Interface edits in a minibinder against Strongyloidea alpha-galactosidase

The target was alpha-galactosidase from Strongyloidea, possibly a single domain of it: MSNDLRVIAPEFRRILLNRDVIAIDQDPLGRMGRLMAYMSGISIYVKSITPVYAYDTSFAIAMLNRRNRTNAVQLRLRNLGLTNGRGYLLKNLWSNTPVITVYPSHTLRLRVPATGASMYRAELIKPA

The starting minibinder was: DPNPGWKLIAEKTYRVDGETFRYQFWRNKDADDDDEMALSVVGFNEDKDTLLWAPTAAEDDDFADERDAESPAPEKALRRFLAYAKRELAKQ

Here is the predicted structure of the unmutated complex.
Amino acid sequence: MSNDLRVIAPEFRRILLNRDVIAIDQDPLGRMGRLMAYMSGISIYVKSITPVYAYDTSFAIAMLNRRNRTNAVQLRLRNLGLTNGRGYLLKNLWSNTPVITVYPSHTLRLRVPATGASMYRAELIKPA
Amino acid sequence: DPNPGWKLIAEKTYRVDGETFRYQFWRNKDADDDDEMALSVVGFNEDKDTLLWAPTAAEDDDFADERDAESPAPEKALRRFLAYAKRELAKQ
């Protein structure tokens, strides 16, 4: 645990100070993140967050790569619990990139840097 | 508009190794000319319903040393992304 923090401390410190990451940690829904997948040294956590419409929540997705090499994962969103067919606005919280619309049937191919992390906000699209 | 700070400057469809890809090329309106994150490319494999949410040029070995001072022209960045997509398809 502490050795991992020392290896990624600058990035981890930036994550802890990131306003969007803090908002996810302090989300009023109050749910804990869950380990949803683990493959090739990459742990994938999913947390239910606001906004919520009817009984379907938005989600945060975090990926931690414990290996010394950048690896890719392919993630079918339905398998992570993102099941609302109306879709989600996916924002990379680690870097400034465009928000993209994603759906449960989509597979995301994502790279996670060596000994690094990435985090995404998947905001459930508001009903009409 | 979910992307008020970004401008879509190209969207094109290509065949790569027998599969159909749709690519969106985005420019950050507020980025400095030398910001490596000034450009973003989103690829969507229409045959496999797979999103290749664009790697930054800094995260790909082929792109590590070829950044322009003002970000690459759309055609150059697209060629880089197509090369990346071809390599990713070969891993499947």

All structures and changes in binding described here were computed, not measured.

The first candidate carried K48G, in strand 4 of the binder, where Lys48 had no steady contact with the target. Predicted binding was stronger, and this became the baseline. The backbone of Gly48 hydrogen-bonded to the target's His106, and the pose shifted. Binder Asn28 gained a hydrogen bond to target Asn96, binder Phe44 left His106, and binder Asp49 now used its side chain instead of its backbone to bond to target Thr107. Glycine's flexibility may have let the strand settle into a better position.

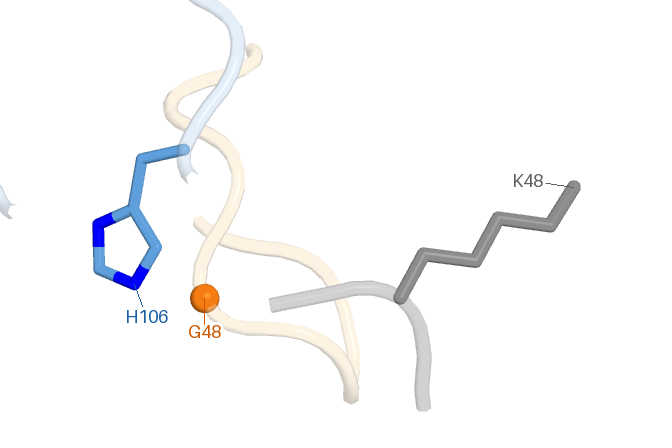
K48G beside target His106, with the old binder laid onto the new pose, the old side chain in gray, the new residue in orange and the target in blue. Here and below, any dashes link polar atoms that lie close in one sampled model; the discussion ignores those that don't recur across predictions.

Next came T50V in the same strand. In the shifted pose, Thr50 lay against the target's Ile100 and Leu108 and paired backbone to backbone with its Thr107 and Arg109, a role that binder Leu51 had held at the start. The edit brought a predicted gain and was carried forward. Val50 made the same contacts, so the likely benefit was chemical: swapping a hydroxyl for a methyl kept the branched shape while better matching the hydrophobic neighbours.

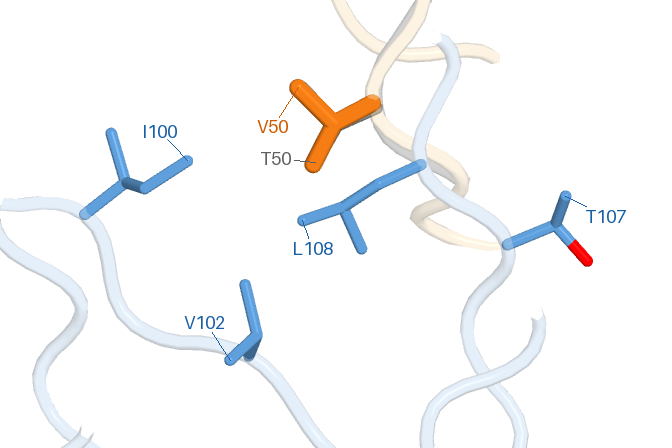
T50V among target Ile100, Val102, Thr107 and Leu108.

D49E lengthened the adjacent binder residue, Asp49, which rested on the target's Thr107 and hydrogen-bonded to its backbone. The modelled interface deteriorated, so aspartate stayed. Glu49 kept that hydrogen bond but leaned on target His106, and the backbone bonds from binder Gly48 and Val50 to the target disappeared. Accommodating the extra methylene probably pulled the paired strands apart.

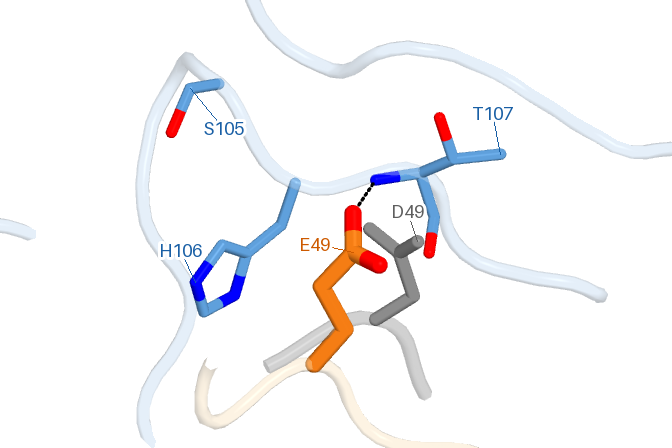
D49E with target Ser105, His106 and Thr107.

D49T put a neutral, branched side chain in place of the same aspartate and its bond to target Thr107. This candidate was far inferior to the baseline by the score and was dropped. It could not be placed reliably on the target, which left no new contacts to inspect. A hydroxyl may be a poor substitute for a carboxylate in accepting a hydrogen bond from that backbone.

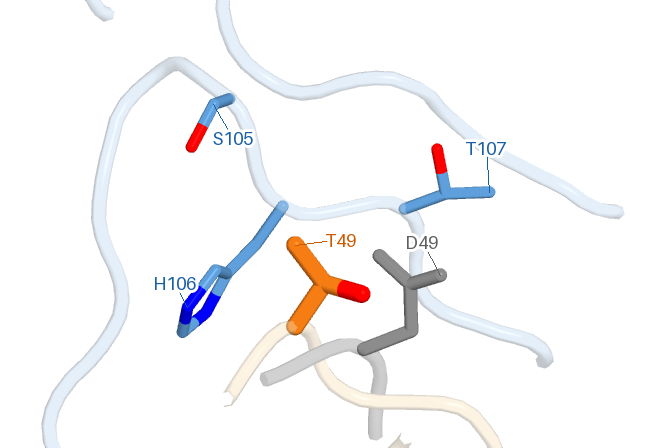
D49T near target Ser105, His106 and Thr107.

In strand 1 of the binder, W6F changed a tryptophan that lay across the target's loop residues Asn96, Thr97 and Pro98. A large predicted loss followed, and Trp6 was retained. No dependable bound arrangement emerged for the variant. Phenylalanine is also aromatic, but its smaller ring presumably covered too little of the loop.

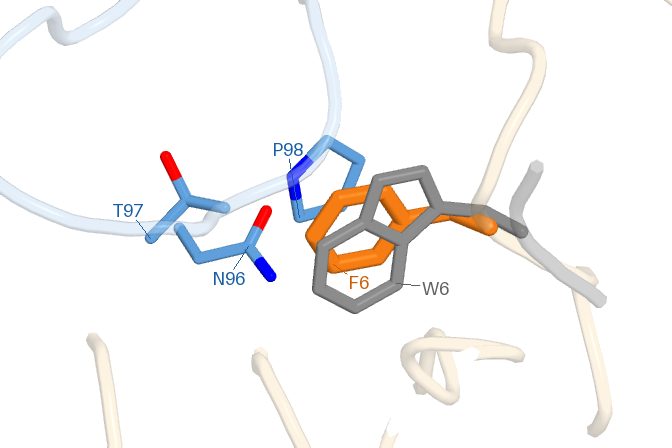
W6F laid onto the earlier design's pose, with target Asn96, Thr97 and Pro98.

D49L returned to the binder aspartate that held target Thr107, offering a hydrocarbon of similar shape. Predicted binding was much weaker, and the baseline stood. The binder's placement was again uncertain. Leucine's side chain cannot form hydrogen bonds, and together with the glutamate and threonine results this suggested a preference for a carboxylate, ideally at aspartate's shorter reach.

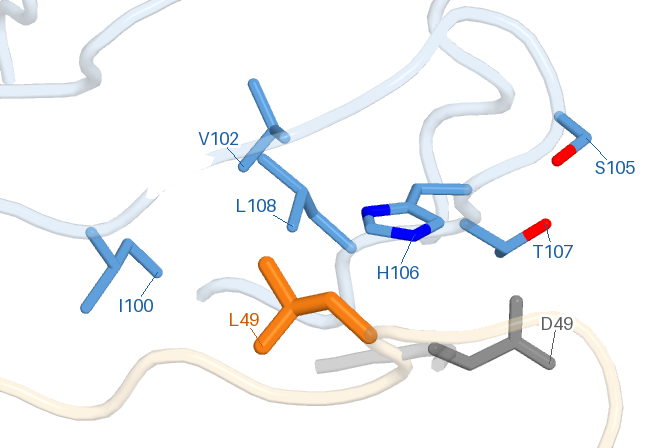
D49L with target Ile100, Val102 and Ser105 through Leu108.

F44E introduced a charge into strand 3, where the binder's Phe44 only grazed target Ile100. The modelled interface deteriorated sharply, and the edit was discarded. Glu44 found no lasting partner, and the pose moved. Binder Ser40 and Val42 came away from target Pro98 and Ile100, and binder Asn28 lost its bond to target Asn96. In exchange, binder Glu36 bonded to Asn96, and binder Ala38 met target Thr97 and Pro98. The phenylalanine may have mattered mainly by supporting the binder's sheet, or a charge may have been unwelcome so near a hydrophobic patch.

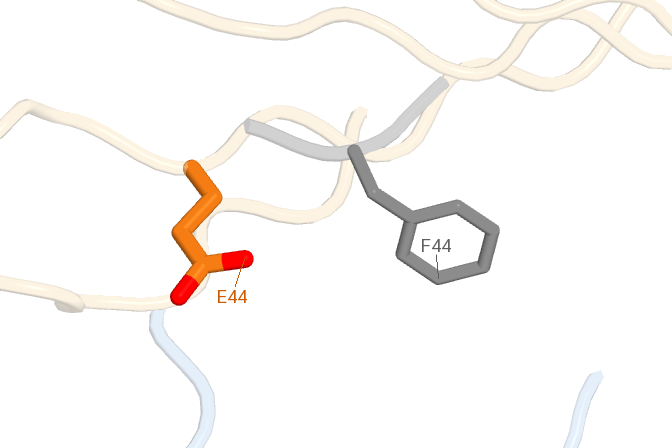
F44E with the old binder laid onto the new pose and no target residue close enough to draw.

W53N altered strand 4 further along. The binder's Trp53 nestled among the target's Leu90, Lys91, Asn92, Thr97, Ile100, Leu110 and Tyr120, and hydrogen-bonded to Thr97 and the backbone of Pro98. The result was a large predicted loss, so the tryptophan remained. In a shifted pose, Asn53 still touched Ile100 and bonded to Thr97, and its backbone bonded to Asn92, but it no longer reached the leucines or the tyrosine. Binder Asn28 and Gly48 also lost their hydrogen bonds to the target. Polar contacts apparently could not replace the burial of a large ring.

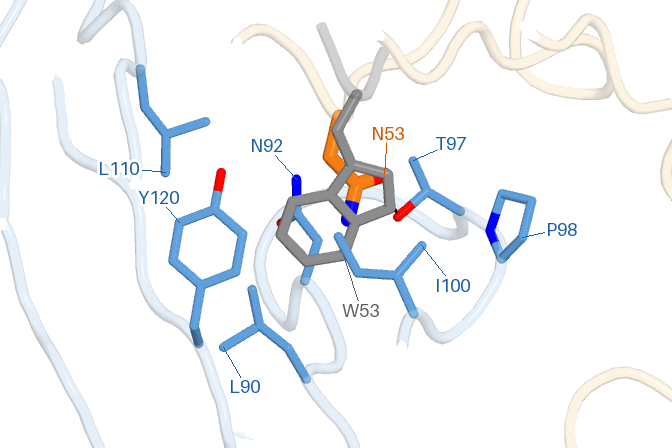
W53N among target Leu90, Asn92, Thr97, Pro98, Ile100, Leu110 and Tyr120.

With V50S, a small polar residue replaced the binder valine that sat against target Ile100 and Leu108. By the score it was far inferior, and it was not kept. The prediction gave no trustworthy complex. Serine offers less nonpolar surface than valine or threonine and lacks their branching at the beta carbon, which favors a strand conformation, so both packing and strand pairing may have suffered.

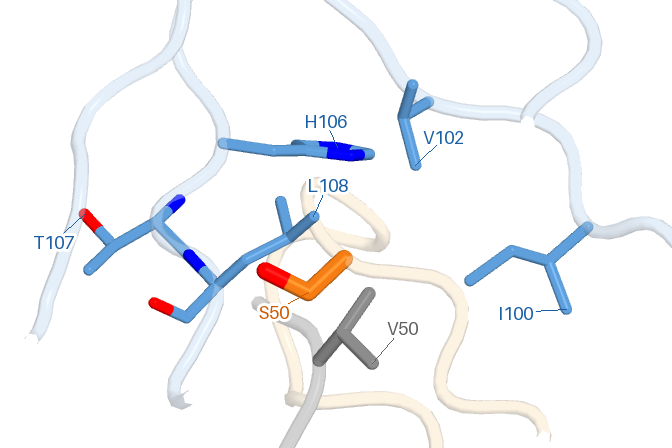
V50S laid onto the earlier design's pose, with target Ile100, Val102, His106, Thr107 and Leu108.

W53T tried a compact, strand-favoring residue where the binder's Trp53 filled the space around target Leu90, Ile100, Leu110 and Tyr120. Predicted binding came out far weaker, leaving the baseline unchanged. The variant had no well-defined position on the target. Like asparagine, threonine was probably too small to span this site.

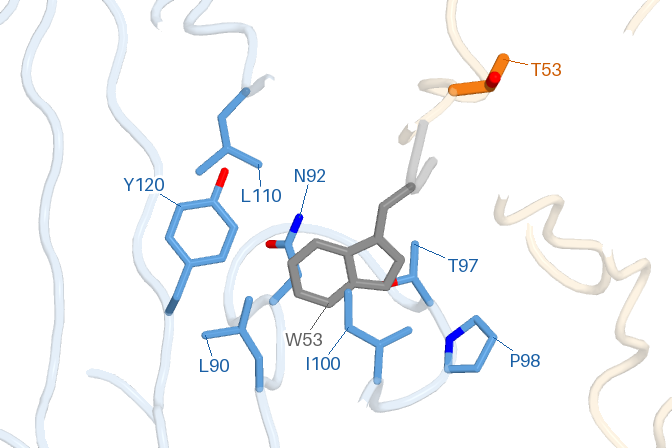
W53T laid onto the earlier design's pose, with target residues including Leu90, Ile100, Leu110 and Tyr120.

V50A trimmed the binder side chain facing target Ile100 and Leu108 to a methyl group. The predicted loss was large, and valine stayed. The modelled complex was too uncertain for its contacts to be read. Since alanine is nonpolar and the partly polar threonine had supported a defined pose, size and branching seemed to matter here as well as hydrophobicity.

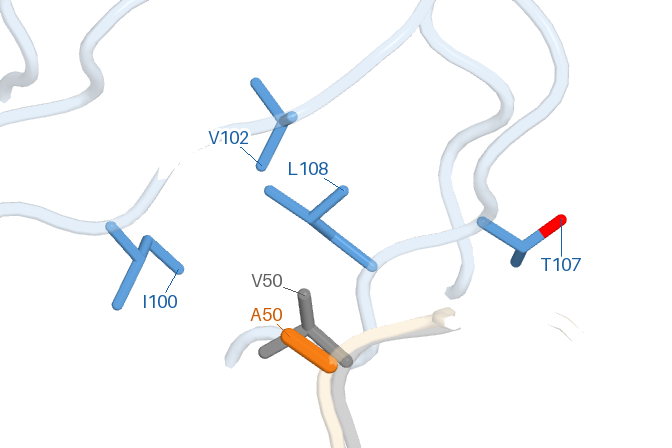
V50A laid onto the earlier design's pose, with target Ile100, Val102, Thr107 and Leu108.

V50Y went the other way in size, putting an aromatic ring where the valine met target Ile100 and Leu108. This candidate was far inferior by the score and was set aside. It yielded no convincing binding mode. Tyrosine was plausibly too bulky to let the neighbouring backbones pair, and like serine and alanine it lacks beta branching.

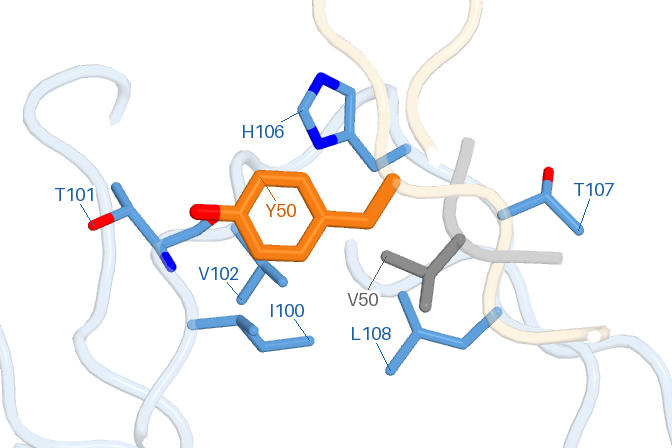
V50Y laid onto the earlier design's pose, with target Ile100 through Val102 and His106 through Leu108.

P2D edited the binder's N-terminal loop, where Pro2 lightly brushed the target's Leu89 and Val99. Predicted binding was much weaker, so proline was retained. Asp2 made no steady contact with the target, and nothing else changed in the contacts to explain so large an effect. Proline's rigidity may have steadied binder Asn3, which bonded to the backbone of Val99, or a charge may have suited the nonpolar surroundings poorly.

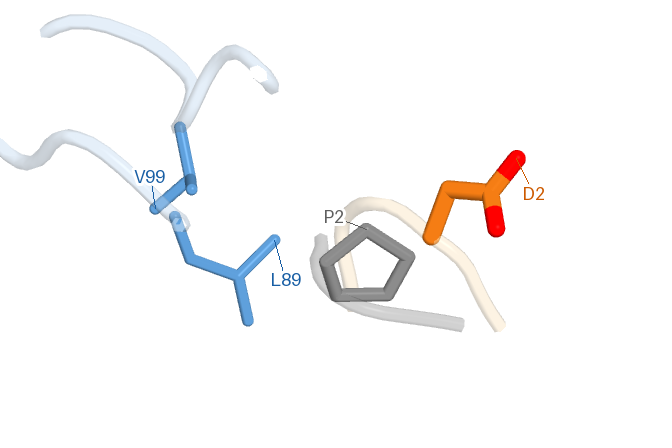
P2D near target Leu89 and Val99.

In another binder loop, M37E replaced a methionine that made only glancing contact with target Asn96. The modelled interface improved, and this candidate became the baseline. Glu37 settled against the target's Ser95 and Asn96 and hydrogen-bonded to the backbone of Asn96, while binder Asn28 gave up its own bond to that residue. A carboxylate likely suited this polar loop better than methionine did, by enough to outweigh the lost bond.

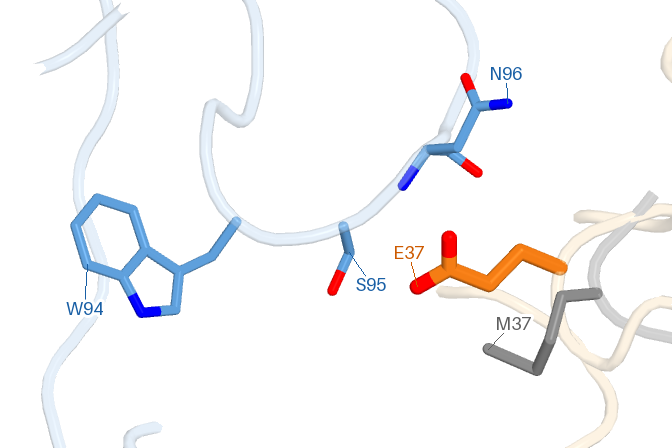
M37E beside target Trp94, Ser95 and Asn96.

E70S shortened and neutralized Glu70 in the binder's helix 1, a residue with no persistent target contact. Predicted binding was about the same, and the edit was not adopted. Ser70 did not engage the target either, which probably explains why the change mattered so little.

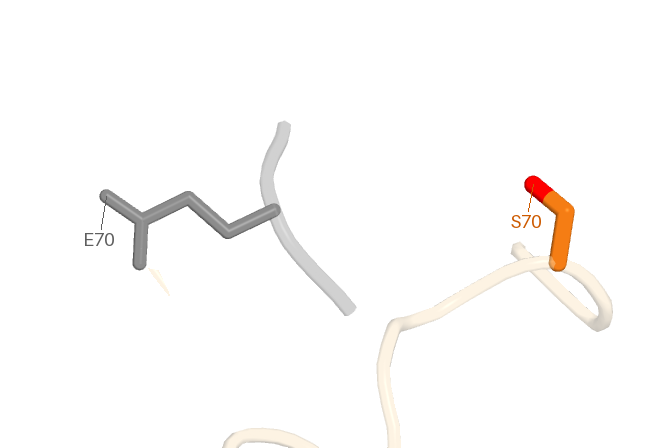
E70S with the old binder laid onto the new pose and no target residue near enough to show.

E70Q removed the charge from that same unengaged glutamate while preserving its length. The candidate was roughly level with the baseline by the score, so Glu70 stayed. Gln70 just reached the target's Gln74, apparently too lightly to count.

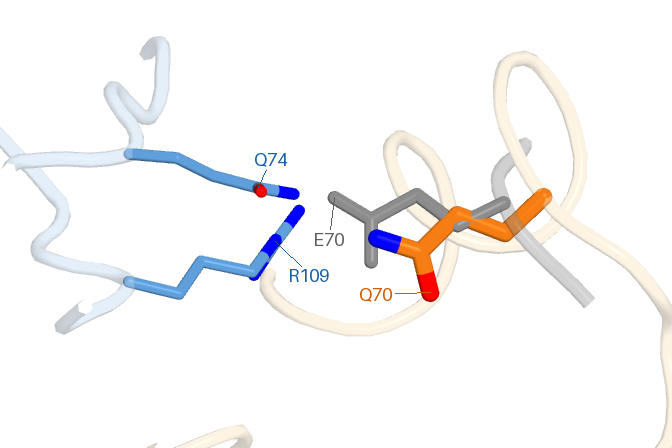
E70Q with target Gln74 and Arg109.

The best design overall was K48G/T50V/M37E, which showed a large predicted gain over the start and a confidently modelled interface. Its sequence was: DPNPGWKLIAEKTYRVDGETFRYQFWRNKDADDDDEEALSVVGFNEDGDVLLWAPTAAEDDDFADERDAESPAPEKALRRFLAYAKRELAKQ

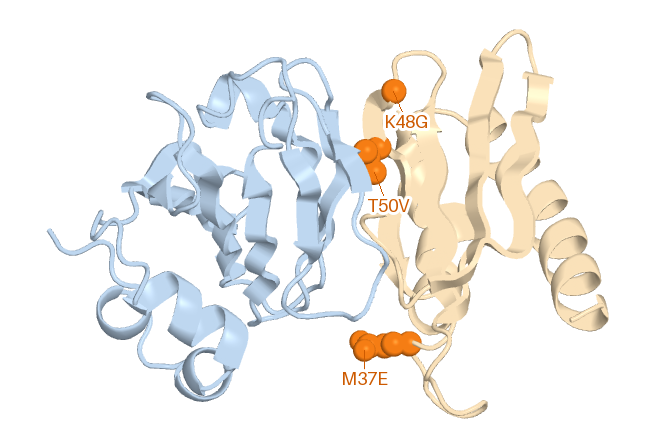
The whole final complex, with the target in pale blue, the binder in pale orange and the side chains that differ from the start as orange spheres.

Taken together, the predictions favored a binder whose strand 4 paired with the target's backbone at Thr107 and Arg109. Along that strand they preferred glycine at 48, bonding to target His106, the short carboxylate of aspartate at 49, and a beta-branched, nonpolar valine at 50 against target Ile100 and Leu108. Position 53 called for tryptophan to fill the site lined by target Leu90, Ile100, Leu110 and Tyr120. For the target's loop from Ser95 to Pro98, they favored a broad tryptophan ring at binder position 6 and a hydrogen-bonding glutamate at 37. Binder Asn3, Trp26, Ser40 and Pro55 also met that loop, binder Val42 touched target Ile100, and binder Asp62 and Glu66 formed salt bridges with target Arg111 and Arg109 respectively, although no edit tested these positions.

The predictions disfavored lengthening the binder's Asp49 or removing its carboxylate, making Val50 smaller or much larger, and shrinking Trp6 or Trp53. They also argued against acidic replacements for binder Pro2 and Phe44, however slight those residues' target contacts looked. Binder position 70 tolerated both neutral polar residues tried, with no predicted benefit from either.